# Fitting a minibinder to hypoxanthine phosphoribosyltransferase

A leucine on one of the target's helices offers a hydrophobic foothold beside a set of loops rich in charged residues. It belongs to hypoxanthine phosphoribosyltransferase, a purine salvage enzyme, here from the Terrabacteria group.

Target sequence: MNINDNIEKVLISEEELKKRIKELSLEISKDYEDKNPVMLCLLKGSVSYYAHLCENMYIPLEYEFLRASSYHGATSTGEVKLISLPTISLENRHVIVVEDIIDTGLTLKAIKEILMKMNPASLKITTLLDKPSRRLEGVDIVPEYVGFVIPNEFVVGFGLDYDEQYRNIPYIGILKKEVYQK

Starting minibinder: DEEFEEELEWMLEKLRAAIEAGDELATAIIANYIIYYVAYYLKHGTPEGFFSDQERYRFRRQFQ

In silico complex, binder last:
Amino acid sequence: MNINDNIEKVLISEEELKKRIKELSLEISKDYEDKNPVMLCLLKGSVSYYAHLCENMYIPLEYEFLRASSYHGATSTGEVKLISLPTISLENRHVIVVEDIIDTGLTLKAIKEILMKMNPASLKITTLLDKPSRRLEGVDIVPEYVGFVIPNEFVVGFGLDYDEQYRNIPYIGILKKEVYQK
Amino acid sequence: DEEFEEELEWMLEKLRAAIEAGDELATAIIANYIIYYVAYYLKHGTPEGFFSDQERYRFRRQFQ
Repeated sequence: MNINDNIEKVLISEEELKKRIKELSLEISKDYEDKNPVMLCLLKGSVSYYAHLCENMYIPLEYEFLRASSYHGATSTGEVKLISLPTISLENRHVIVVEDIIDTGLTLKAIKEILMKMNPASLKITTLLDKPSRRLEGVDIVPEYVGFVIPNEFVVGFGLDYDEQYRNIPYIGILKKEVYQK
Repeated sequence: DEEFEEELEWMLEKLRAAIEAGDELATAIIANYIIYYVAYYLKHGTPEGFFSDQERYRFRRQFQ
């Protein structure tokens, strides 16, 4: 089976992604030149953007990861599990949160509030994809570094999934409606 | 409204589980969703439009 057969249309090509991520990596490197930022990857969807972004940044930086849910697997009920929190203190650190896509902004609003309690020196957000038309009224999440503003379509690829599929597609594609609509 | 009640009940269940687990981040995220979902319903008289298909998928997947 070819997973590309379920893609209605290529929205952002592999070439466009690589070019834009390089541009962002240089912009962020310039802004954070002497700050040794903590690059905080929001798992799992941001992995592809995170790796490409950080690999193209020419400044010192540190990797960290955050997974924001207790996932109730096939075997675990009632026993919590924890998500991954940063392994280092964020106090007085310059932190960049790396996200794959922002819609309503509610998840990032909560994450930002929690991270600010750790007293970072600064906290900014980069996202590969932004759907600002989906932002809810009263949610003032404005990412400082945006890859692409996209229309309100169901997109997959470059880390973004449906049913854990399509993350490995090297472009951003619009998923065919019949795949996700019942 | 059945859709509103069903979705809210699901969120309340997940909030309770997150609190019991001591999962501060999940608690904060779910609480935000509940607050904004209820506010949206009260303003518009319907839950329709609060979630896009992709947003519902991502939220449900995160806390299922």

That leucine is the target's L106. The binder's second helix lies against it, while the third runs along the charged loops. The binder has 64 residues, so every higher number below belongs to the target.

All structures and binding outcomes here are computational estimates, and none has been measured. Each trial makes one change to the template, meaning the best design so far.

## The loops and the rim

What does F50→Y do in the loop before the binder's third helix? Predicted affinity holds steady, and the template keeps F50. Either ring rests on the target's L136, and the hydrogen bond to R134 comes from the backbone, so the added hydroxyl has no evident job.

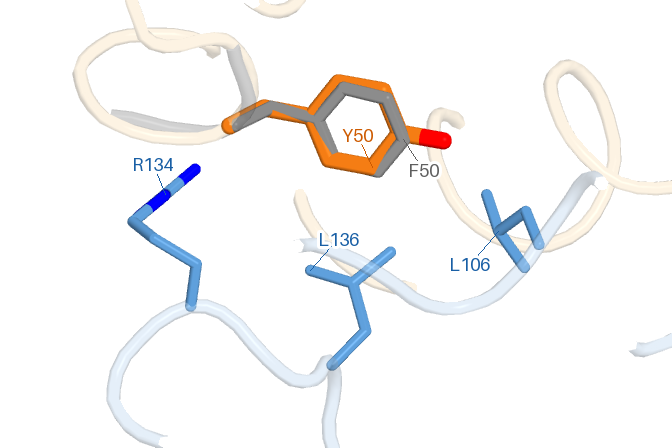
F50→Y, with the old side chain in gray, the new one in orange and the target's L106, R134 and L136 in blue. Dashes in these pictures mark polar contacts in a single prediction; some don't hold up in repeat predictions, and the text doesn't count them.

How does A21→M fare in the first helix? It scores level with the template and is not kept. Alanine has no steady partner, and the longer methionine only grazes the target's S70, while the binder's D53 and Y57 lose some packing elsewhere.

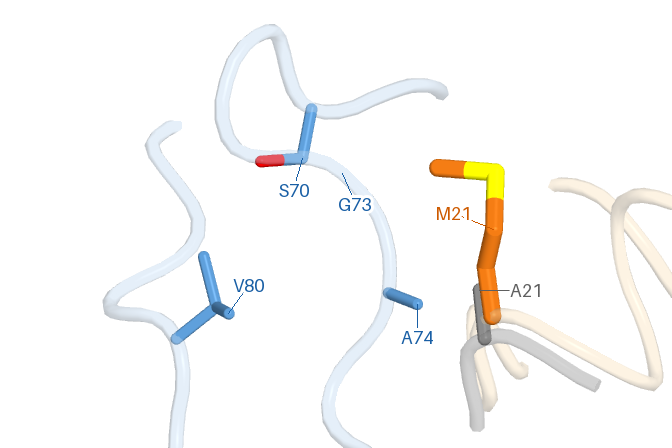
A21→M near the target's S70, G73, A74 and V80.

What about N32→F in the second helix? The predicted effect is neutral, so asparagine stays. It only brushes the target's L106, K109 and A110, whereas phenylalanine lies against K109, A110 and E113. More contact does not automatically make a better design.

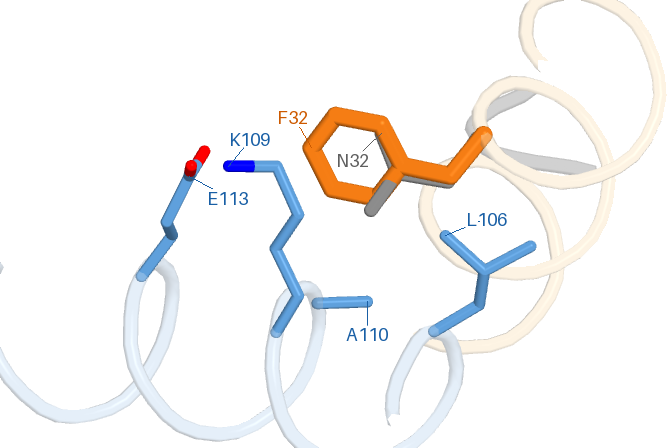
N32→F beside the target's L106, K109, A110 and E113.

Does Q64→M matter at the binder's C-terminus? Predicted binding is about the same, and the change is dropped. Glutamine skims the target's Y71 and H72, and methionine skims only Y71, so neither side chain appears to contribute much.

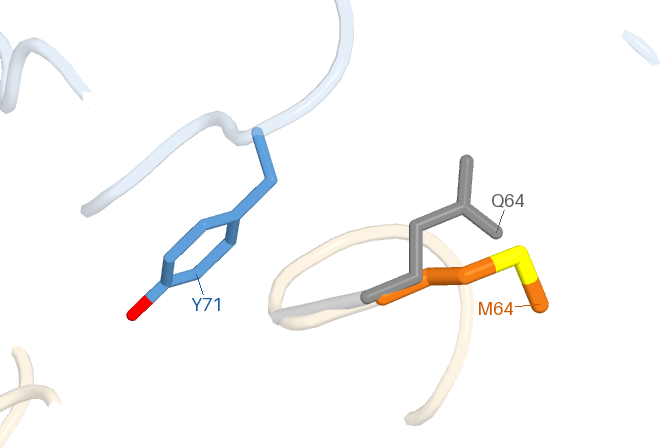
Q64→M with the target's Y71.

## The start of the third helix

What happens with E55→T? Predicted affinity is essentially unchanged, and E55 remains. Glutamate forms a salt bridge with the target's R134 and presses against D103 and T104, putting two negative charges close together. Threonine instead hydrogen-bonds to D103, while the binder's S52 settles against R134. Relief from repulsion may offset the lost bridge.

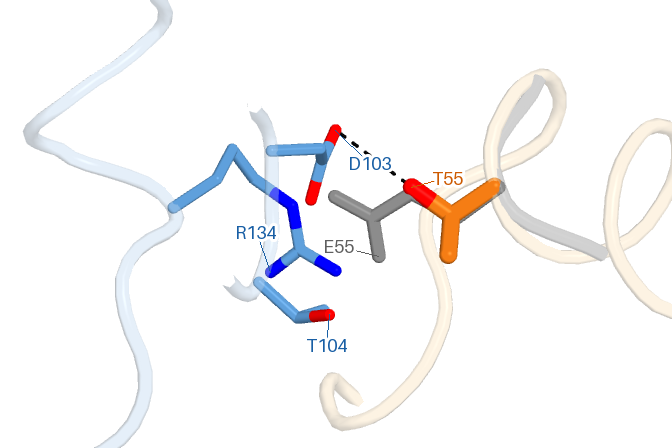
E55→T among the target's D103, T104 and R134.

And D53→P, two residues earlier? This is predicted to boost binding, and it enters the template. Both residues lie against the target's F154 and Y180, so contacts do not explain the gain. Proline often suits a helix's first turn and may steady it here; removing a negative charge near acidic target loops could also help.

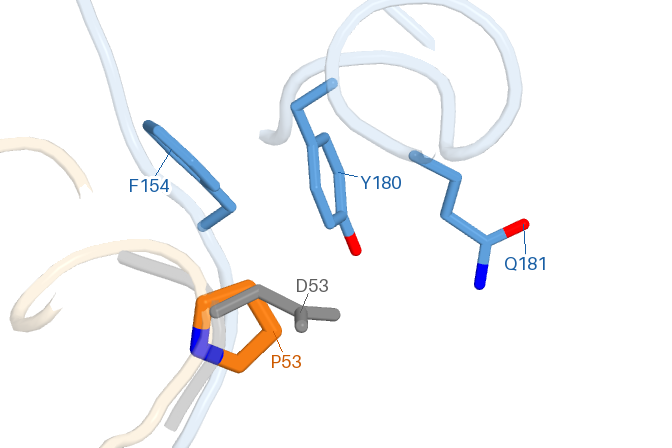
D53→P beside the target's F154, Y180 and Q181.

## The first helix

What does A17→K bring? The variant scores on a par with the template and is set aside. Neither alanine nor lysine makes lasting contact with the target, leaving the new positive charge without a partner there.

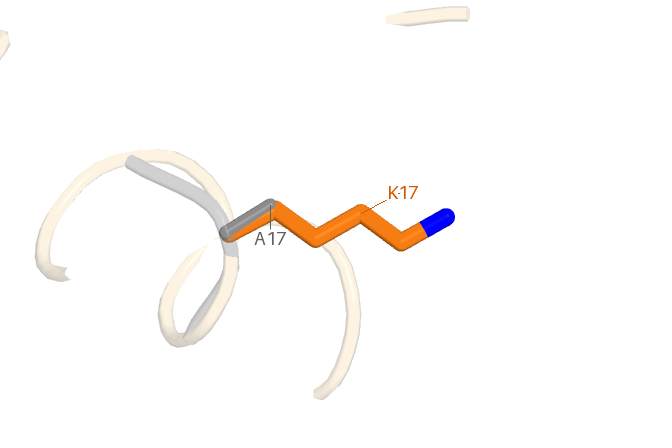
A17→K, with no target residue near enough to draw.

## The third helix and its approach loop

How does the third helix take Q54→V? Predicted affinity falls sharply, so glutamine stays. Its amide hydrogen-bonds to the target's K131 and the backbone of V155. Short, nonpolar valine preserves the packing against F154 but makes neither bond, and the binder's E55 also loses its bridge to R134. This spot appears to need polar reach.

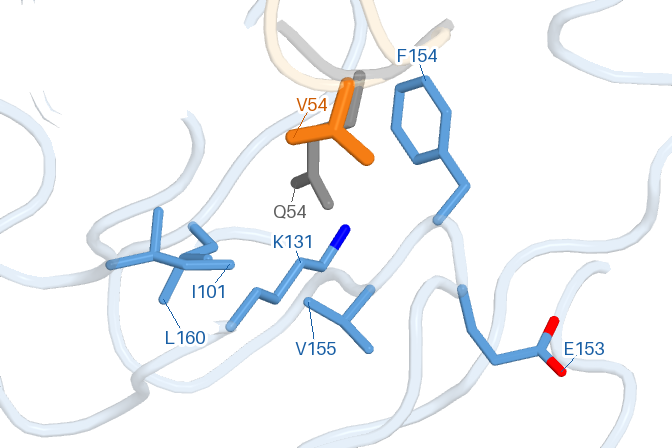
Q54→V among target residues including K131, F154 and V155.

What follows from F51→E in the preceding loop? The predicted effect is negative, and F51 is retained. Both side chains only graze the target's R134, and the binder's N32 even gains a hydrogen bond to the L106 backbone. The contacts leave the decline unexplained, though the ring may support the binder's own fold.

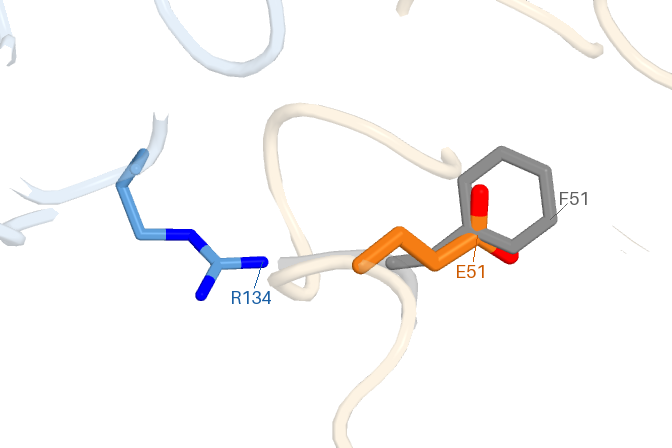
F51→E with the target's R134.

Back in the third helix, what does E55→P do? It scores far below the template and is discarded. Glutamate bonds with the target's T104 and R134, but the proline variant cannot be placed reliably, so its contacts are unknown. Since threonine is tolerated here, losing the salt bridge is an unlikely explanation by itself. Proline's rigid ring and missing backbone NH may disrupt the local fit.

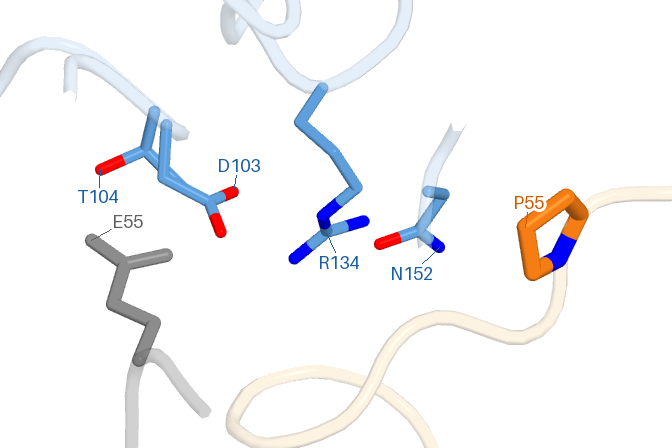
E55→P laid onto the template's pose, with the target's D103, T104, R134 and N152.

## The face of the second helix

Where does I29→M leave the design? It is predicted to diminish binding, so isoleucine stays. Both residues sit against the target's T107 and A110, so the contacts offer no clear cause. Branched isoleucine may fit this helical surface more snugly than flexible methionine.

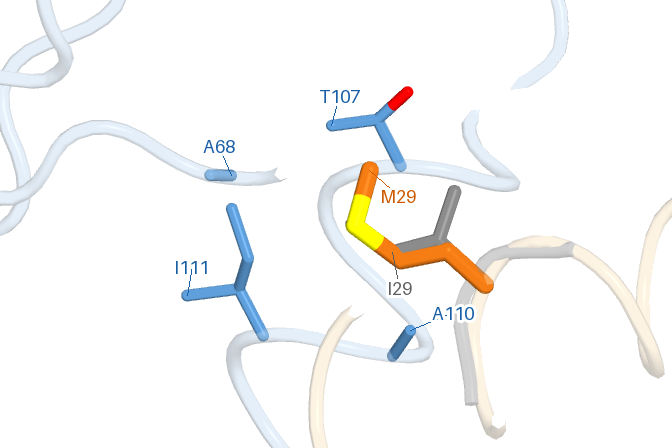
I29→M against the target's A68, T107, A110 and I111.

One turn along, what about Y33→L? Predicted affinity falls, and the template is unchanged. Tyrosine rests on the target's L106 and hydrogen-bonds to T107. Leucine keeps only the L106 contact, and new packing there by the binder's F59 does not make up the difference. The smaller side chain may be unable to span both target residues.

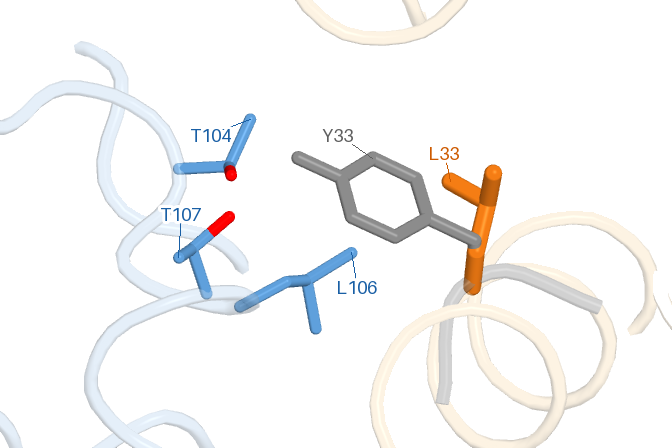
Y33→L near the target's T104, L106 and T107.

How does N32→T compare? The predicted effect is positive, and threonine joins P53 in the template. Asparagine's glancing contacts give way to packing against the target's L106, and the binder's Y36 gains a hydrogen bond to the G138 backbone. Threonine's compact, branched shape may suit the leucine, whereas phenylalanine at this position puts its bulk elsewhere.

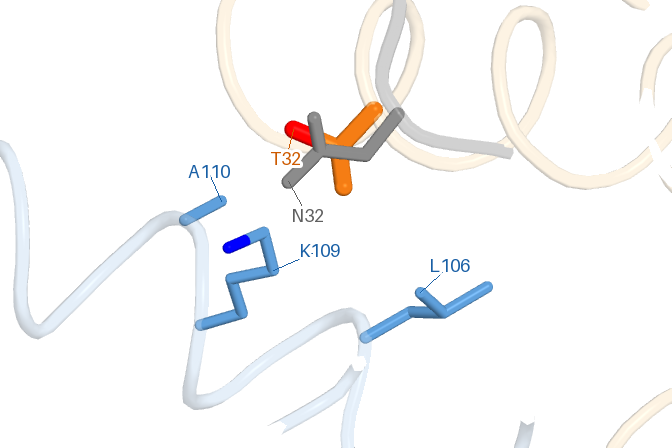
N32→T beside the target's L106, K109 and A110.

What is the effect of Y36→L? It scores below the template, which keeps its tyrosine. That residue spans the target's L106, K109, L136 and V139 and bonds to G138. Leucine reaches only L106. Although the binder's T32 and R61 pick up packing elsewhere, a broad ring seems better suited to bridging the target's helix and loop.

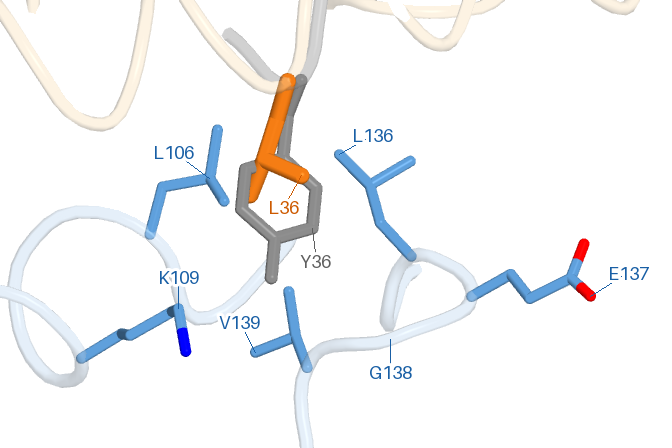
Y36→L among target residues including L106, K109, L136, G138 and V139.

What comes of Y33→F? Predicted affinity rises, and the change is kept. Phenylalanine still rests on the target's L106 and replaces the hydrogen bond to T107 with packing. Elsewhere, the binder's Q64 gains a backbone hydrogen bond to H72, while Y36 loses its bond to G138. Together with the leucine trial at position 33, this suggests that the ring is useful and the hydroxyl dispensable.

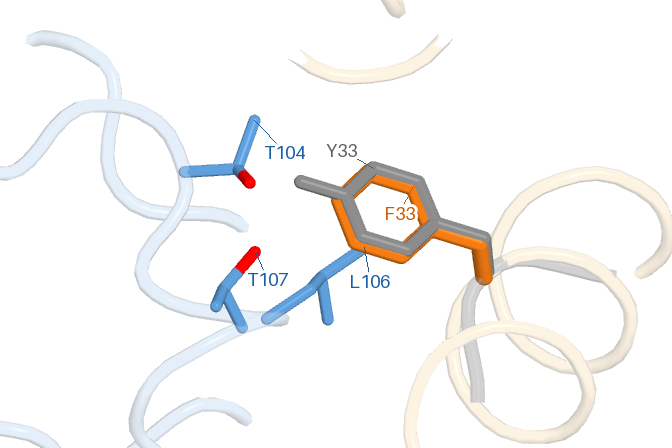
Y33→F near the target's T104, L106 and T107.

## The whole interface

The best design carries N32→T, Y33→F and D53→P. It scores far above the starting minibinder, and its interface is predicted with confidence.

Final sequence: DEEFEEELEWMLEKLRAAIEAGDELATAIIATFIIYYVAYYLKHGTPEGFFSPQERYRFRRQFQ

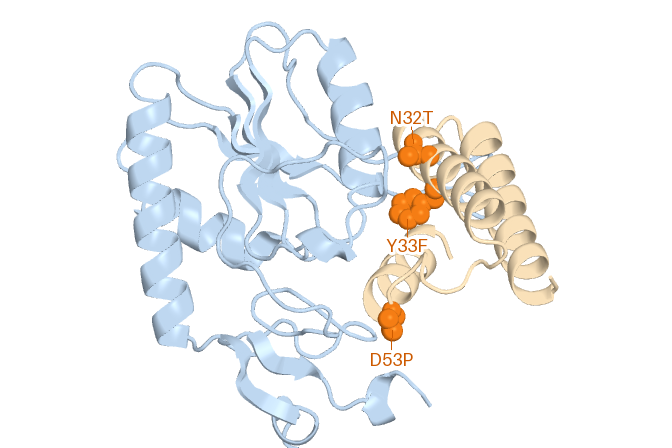
The final complex, with the target in pale blue, the binder in pale orange and the side chains that differ from the start as orange spheres.

The predictions favor a largely hydrophobic second helix against the target's L106 and its neighbors: branched isoleucine at binder position 29, compact threonine at 32, and aromatic rings at 33 and 36. The binder's L25 and F50 extend this surface in the model, although no trial replaces L25 or removes the ring at 50.

On the third helix, they favor proline at 53 and a hydrogen-bonding glutamine at 54 that reaches the target's K131 and V155. The binder's Y57, R58 and R61, also untested, meet the target's acidic D161, D100, D163 and E164.

The changes to avoid, by these predictions, are above all valine at binder position 54 and proline at 55, followed by leucine at 33 or 36, methionine at 29 and glutamate at 51. The swaps tried at the outlying positions 17, 21 and 64 offer no predicted gain.